The starting design is a nanobody whose position on its target, an SDR family NAD(P)-dependent oxidoreductase from Clostridioides difficile, cannot be placed with confidence. All structures here are computer models of the two proteins together, so every outcome is a prediction and none is a measurement.

Target sequence: MRKVALVVGGGRSLGEYLSKHLAKVGYNVAIADLNEDNAKKVAEEIKTEFGCKSVGYGCNAIDERQVISTVKAIENDFDRIDLLVYNAGVAVSNKLTDFGY

Starting nanobody: QVQLVESGGGLVQPGGSLRLSCAASGSLFGLSTMGWYRQAPGKQRELVAHIGLYGGTNYADSVKGRFTISRDNAKNTVYLQMNSLKPEDTAVYYCNERSLGVIVNGRVPSDGYDSWGQGTQVTVSS

Predicted starting complex, target first:
Amino acid sequence: MRKVALVVGGGRSLGEYLSKHLAKVGYNVAIADLNEDNAKKVAEEIKTEFGCKSVGYGCNAIDERQVISTVKAIENDFDRIDLLVYNAGVAVSNKLTDFGY
Amino acid sequence: QVQLVESGGGLVQPGGSLRLSCAASGSLFGLSTMGWYRQAPGKQRELVAHIGLYGGTNYADSVKGRFTISRDNAKNTVYLQMNSLKPEDTAVYYCNERSLGVIVNGRVPSDGYDSWGQGTQVTVSS
Repeated sequence: MRKVALVVGGGRSLGEYLSKHLAKVGYNVAIADLNEDNAKKVAEEIKTEFGCKSVGYGCNAIDERQVISTVKAIENDFDRIDLLVYNAGVAVSNKLTDFGY
Repeated sequence: QVQLVESGGGLVQPGGSLRLSCAASGSLFGLSTMGWYRQAPGKQRELVAHIGLYGGTNYADSVKGRFTISRDNAKNTVYLQMNSLKPEDTAVYYCNERSLGVIVNGRVPSDGYDSWGQGTQVTVSS
């Protein structure tokens, strides 16, 4: 099955470019952004341009409960996550980089 | 890389129970997911149960309500409790560990990998 990338901050700026690049090289792409509408717009553009699976999610990356809920939703929608990409100027939950679950 | 060692397989009567264990060594320093897959003779390997990055679980429809996956991070061990076993559950069961690749602000603290155990046979007599 295609590998799945989660791009945090993927609805704008560098995150949008990274999301589209990952789609181009063969990933299905989950896009998390504080602005849910932006995440959904980029996901639709990816589906249209590259023909792969992409879904956008609203997520405040500094809110641990939202991060956990979003990751669970992504795993339900895509069945896997293989690559996590952060390119954020905001504080990020240590849970996404913690090895102890 | 990681070494995965499965145990707990065996021969059981229909309706019986088994608990599979998978101990991981040298591997769980990153975000990882773990799962159990099975392969019956002449069939493709299929997902049985998966436990996600934050403990979310998914099950194949054929095992829902009968099997439970769980994880003990302190022991680096994942378990599959299999209840109400049926002849159709007869297969080699494989443990899988998938380490997440991570890119943070241009840095790559984890490259990601897949690891598989050697498998443990579960036979449900009929």

Residues are numbered sequentially along each chain, without an antibody numbering scheme. Each mutant is built on the running best and compared with it.

## Mutant 1

Q: What happens with Y54→W, in the binder's CDR2?

A: It ranks lower than the starting design. Tryptophan keeps the position aromatic and adds bulk, but neither version has a reliable placement on the target, so contacts cannot explain the drop.

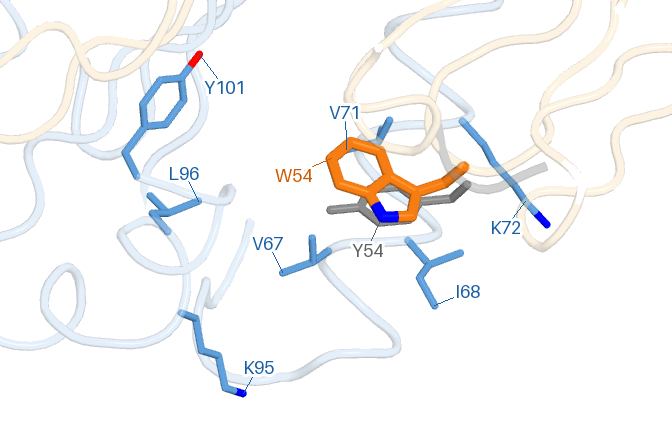
Y54→W near target I68, V71 and K95, with the old side chain gray, the new one orange and target residues blue. Throughout, dashed lines are the polar contacts of just the one model drawn; the text goes by what most predictions agree on, which may be fewer bonds.

## Mutant 2

Q: How does Y54→R/N58→Y/R98→Q/G101→E, spanning CDR2 and CDR3, fare?

A: It underperforms the starting design in silico. The substitutions rearrange charge across both loops, and the binder's placement stays uncertain. No single one can be blamed.

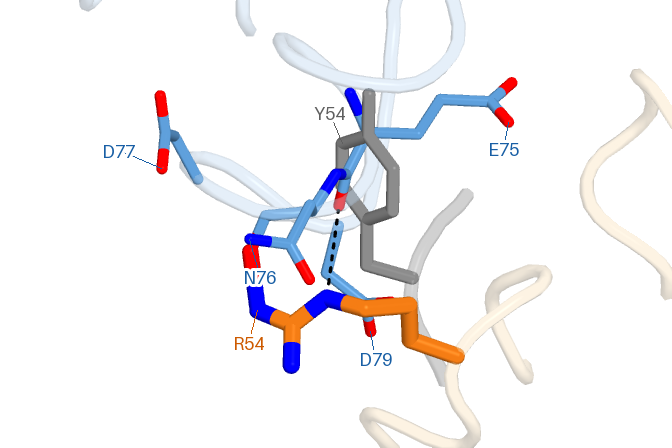
Y54→R near target E75, N76, D77 and D79, with the old binder laid onto the new pose.

## Mutant 3

Q: What does G106→D do in CDR3?

A: This mutant scores below the starting design. Aspartate adds a negative charge and restricts a flexible backbone, but with no dependable pose the cause is unknown.

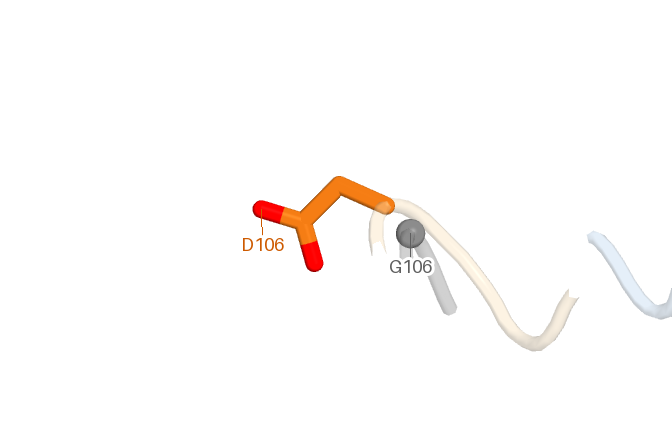
G106→D, with no target residue close enough to be drawn.

## Mutant 4

Q: How does P109→T, further along CDR3, compare?

A: It ranks far higher and becomes the running best. The binder now settles into a defined pose, yet its T109 makes no consistent contact with the target. The effect may be indirect: removing proline's ring could free the loop to take a shape that fits.

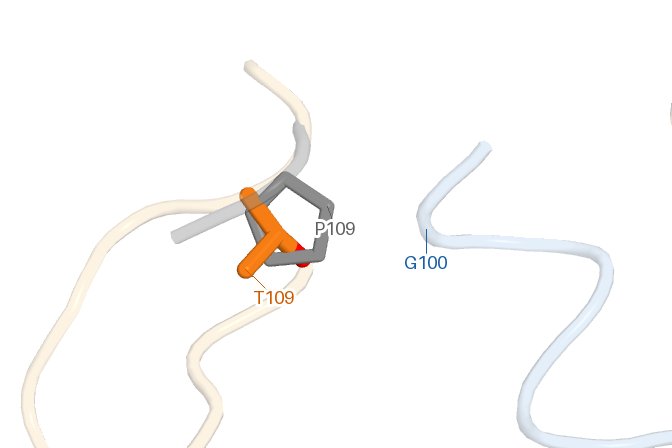
P109→T near target G100.

## Mutant 5

Q: What follows from L53→F in CDR2?

A: The mutant scores far below the running best. Binder L53 rests against target V71, and its backbone hydrogen-bonds to target E75. With phenylalanine, the pose becomes uncertain. Both side chains are hydrophobic, which suggests that shape matters here as well.

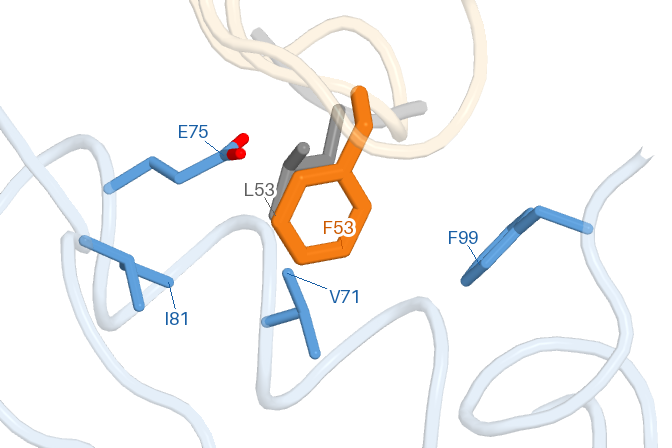
L53→F near target V71, E75, I81 and F99.

## Mutant 6

Q: How does T33→L in CDR1 perform?

A: It underperforms by a wide margin in silico. Binder T33 only grazes target E75, and with leucine the model no longer places the binder reliably. A larger, nonpolar side chain may fit poorly beside that acidic residue.

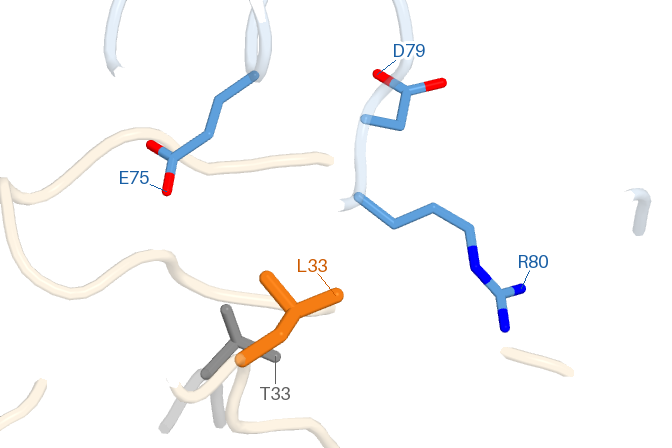
T33→L near target E75, D79 and R80.

## Mutant 7

Q: Where does G52→S in CDR2 rank?

A: Far lower than the running best. Binder G52 makes only glancing contact with target E75, yet serine costs the design its defined pose. There may be no room for a side chain, or the loop may need glycine's backbone freedom.

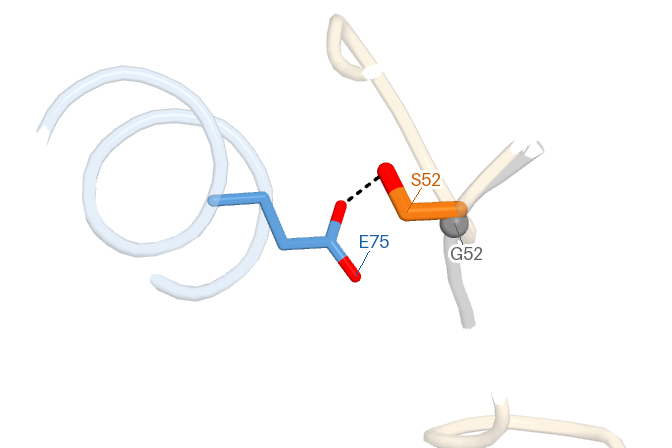
G52→S near target E75.

## Mutant 8

Q: What is the effect of Y54→K in CDR2?

A: It scores far below the running best. Binder Y54 lies against target I68, V71 and K95 and hydrogen-bonds to the K95 backbone. Lysine leaves the pose unresolved, plausibly because a flexible, charged chain cannot replace a broad ring on this largely nonpolar patch.

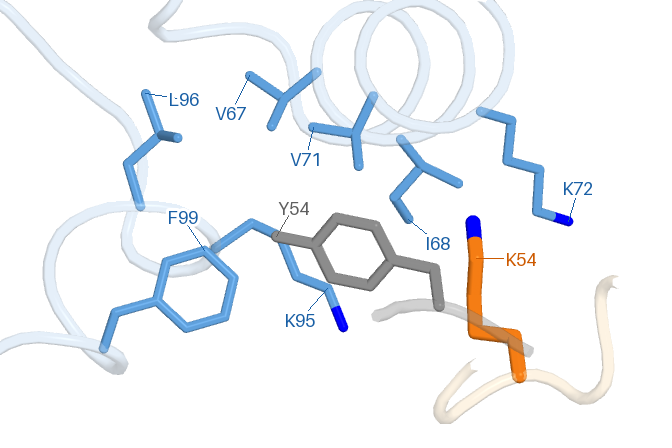
Y54→K near target I68, V71 and K95, with the mutant laid onto the earlier design's pose.

## Mutant 9

Q: How does F29→P in CDR1 fare?

A: It outperforms the running best in silico and takes its place, carrying T109 forward. Neither residue at binder position 29 touches the target consistently, but a salt bridge appears between binder D114 and target R80. Proline may stiffen CDR1 and shift how the whole binder sits.

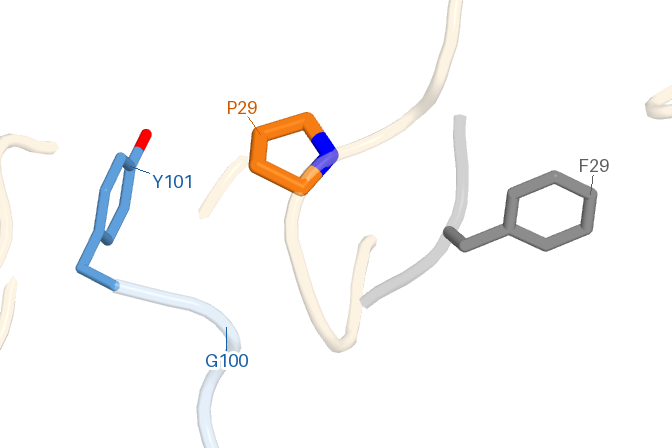
F29→P near target G100 and Y101, with the old binder laid onto the new pose.

## Mutant 10

Q: What comes of L31→P, also in CDR1?

A: It ranks about level with the running best, which stays unchanged. Proline keeps leucine's contact with target F99, so either nonpolar residue seems adequate. Binder L53 and Y54 also reach F99 now, without any clear benefit.

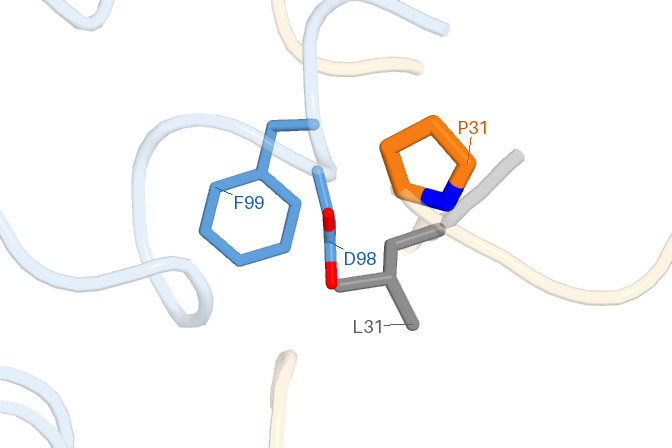
L31→P near target D98 and F99.

## Mutant 11

Q: How does Y54→D compare?

A: This mutant ranks far lower. Binder Y54's contacts with target I68 and V71 disappear, and the aspartate sits close to the like charge of target E75. Lost hydrophobic cover probably hurts, and repulsion may add to the cost.

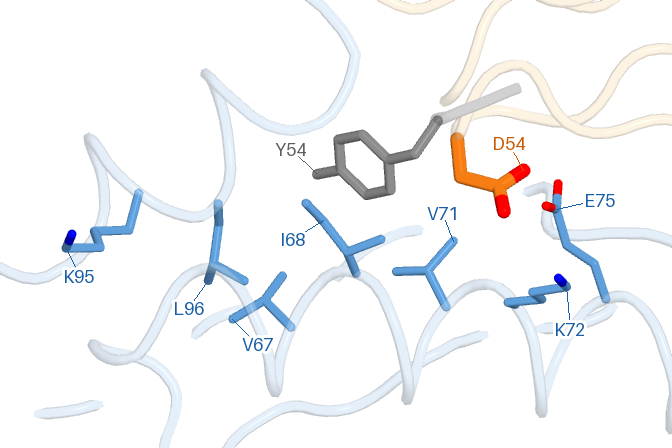
Y54→D near target I68, V71 and E75.

## Mutant 12

Q: What happens with Y54→V?

A: It scores far below the running best. Valine retains contact with target I68 and V71, adds K72 and Y101, and forms a backbone hydrogen bond to Y101. Binder L53 also gains target I81 and F99. These contacts do not explain the drop, though tyrosine's particular shape and hydroxyl may matter.

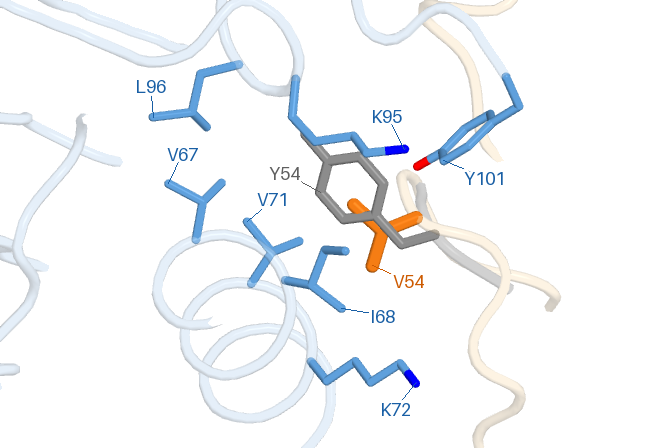
Y54→V near target I68, V71, K72 and Y101.

## Mutant 13

Q: What does L53→R do?

A: In silico, it underperforms heavily. The backbone hydrogen bond to target E75 survives, but the contact with target V71 goes, suggesting that a long, charged side chain suits this spot poorly.

The rest of the interface shifts too. Binder L31 gains target V71 and L96, and binder T33 gains target R80, while framework residues Y37 and L47 lose target M1 and D79, respectively. Binder D114 is no longer close to the like charge of target D82, but that does not rescue the mutant.

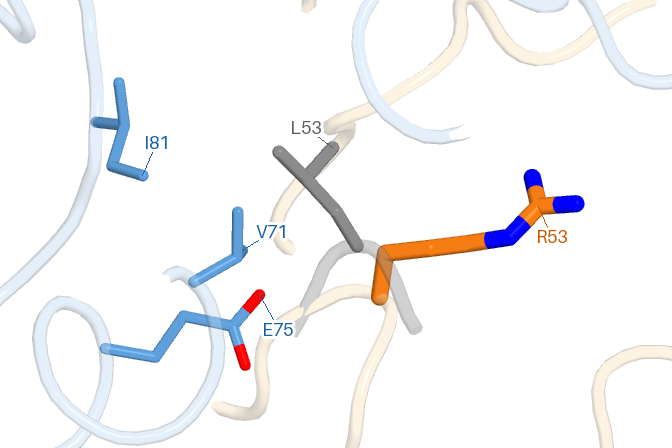
L53→R near target V71, E75 and I81.

## Mutant 14

Q: How does P29→F/G30→S/Y54→L/G56→N, across CDR1 and CDR2, perform?

A: It ranks far lower, and the pose becomes uncertain. Beforehand, binder P29 and G30 have no lasting target contact, Y54 covers target I68 and V71, and G56 brushes target K72. Undoing the earlier proline and removing the tyrosine are both plausible causes, but the substitutions cannot be separated.

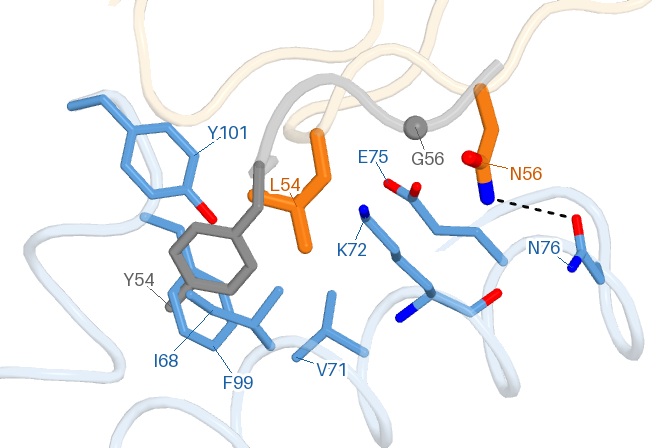
Y54→L and G56→N near target I68, V71, K72 and E75.

## Mutant 15

Q: What is the result of H50→Y/G56→D/L100→V/V104→Q, in CDR2 and CDR3?

A: It scores above the running best and replaces it. In CDR2, binder H50 only skims target E75 and D79, whereas Y50 rests on both and hydrogen-bonds to the E75 backbone. Binder D56 presses against target K72, which glycine only brushes, although it also approaches the like charge of E75.

In CDR3, binder V100 keeps leucine's contact with target I81 and adds L83, L84 and F99, a hydrophobic group that suits valine. Binder Q104 keeps the contact with target Y86 and adds a hydrogen bond to it. Binder L53 also gains target I81 and F99. The improvement belongs to the set, since no substitution is tested alone.

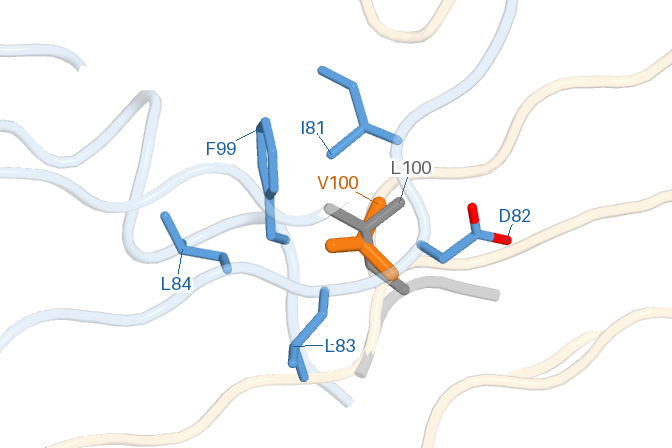
L100→V near target I81, L83, L84 and F99.

## Mutant 16

Q: Where does L53→N rank?

A: Far below the running best. Binder L53 now nestles among target V71, I81 and F99, with its backbone bonded to E75, and asparagine leaves no trustworthy pose. Asparagine is similar in size but polar. Together with the phenylalanine and arginine results, this suggests that the site needs both leucine's shape and its hydrophobicity.

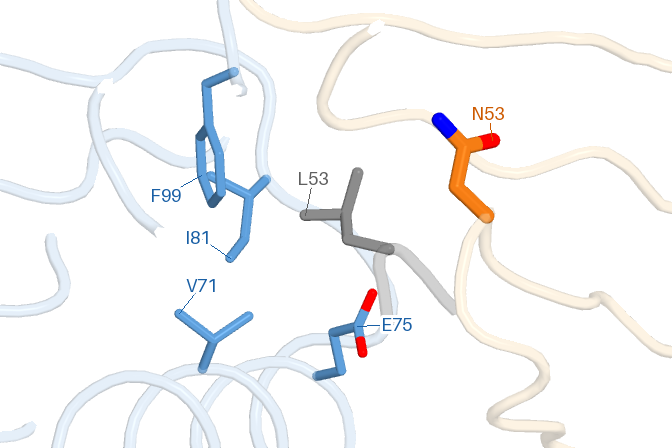
L53→N near target V71, E75, I81 and F99, with the mutant laid onto the earlier design's pose.

## The overall best

Mutant 15 is the overall best. It carries F29→P/H50→Y/G56→D/L100→V/V104→Q/P109→T, ranks far higher than the starting design and has a confidently predicted interface.

Final nanobody: QVQLVESGGGLVQPGGSLRLSCAASGSLPGLSTMGWYRQAPGKQRELVAYIGLYGDTNYADSVKGRFTISRDNAKNTVYLQMNSLKPEDTAVYYCNERSVGVIQNGRVTSDGYDSWGQGTQVTVSS

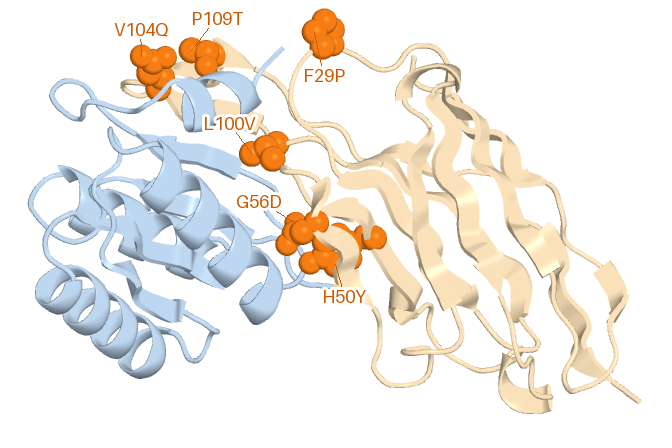
The final complex, with the target pale blue, the binder pale orange and side chains that differ from the start as orange spheres.

## What this target wants

The predictions favor a CDR3 that runs along the target's L83–Y86 strand. Binder G101, I103 and N105 make backbone hydrogen bonds spanning target D82, L84 and Y86. Branched hydrophobic side chains at binder V100, V102 and I103 cover target I81, L83, L84, V85 and F99, while polar Q104 bonds to target Y86. Salt bridges join binder R98 to target D82 and binder D114 to target R80.

On the target's helical face around I68 and V71, the predictions favor leucine at binder position 53 and tyrosine at 54, since every mutant replacing either ranks lower. Binder Y50 and the L53 backbone hold target E75. Nearby, binder position 31 accepts leucine or proline against target F99.

Loop shape appears to matter too. Binder T109 and P29 each raise the ranking without a direct contact at first, although P29 meets target Y101 in the final model.

The predictions argue against charge at binder positions 53 and 54, a polar or aromatic replacement at 53, and added bulk at 33 or 52. They also caution against judging a design by added contacts alone, as Y54→V gains contacts and still ranks far lower.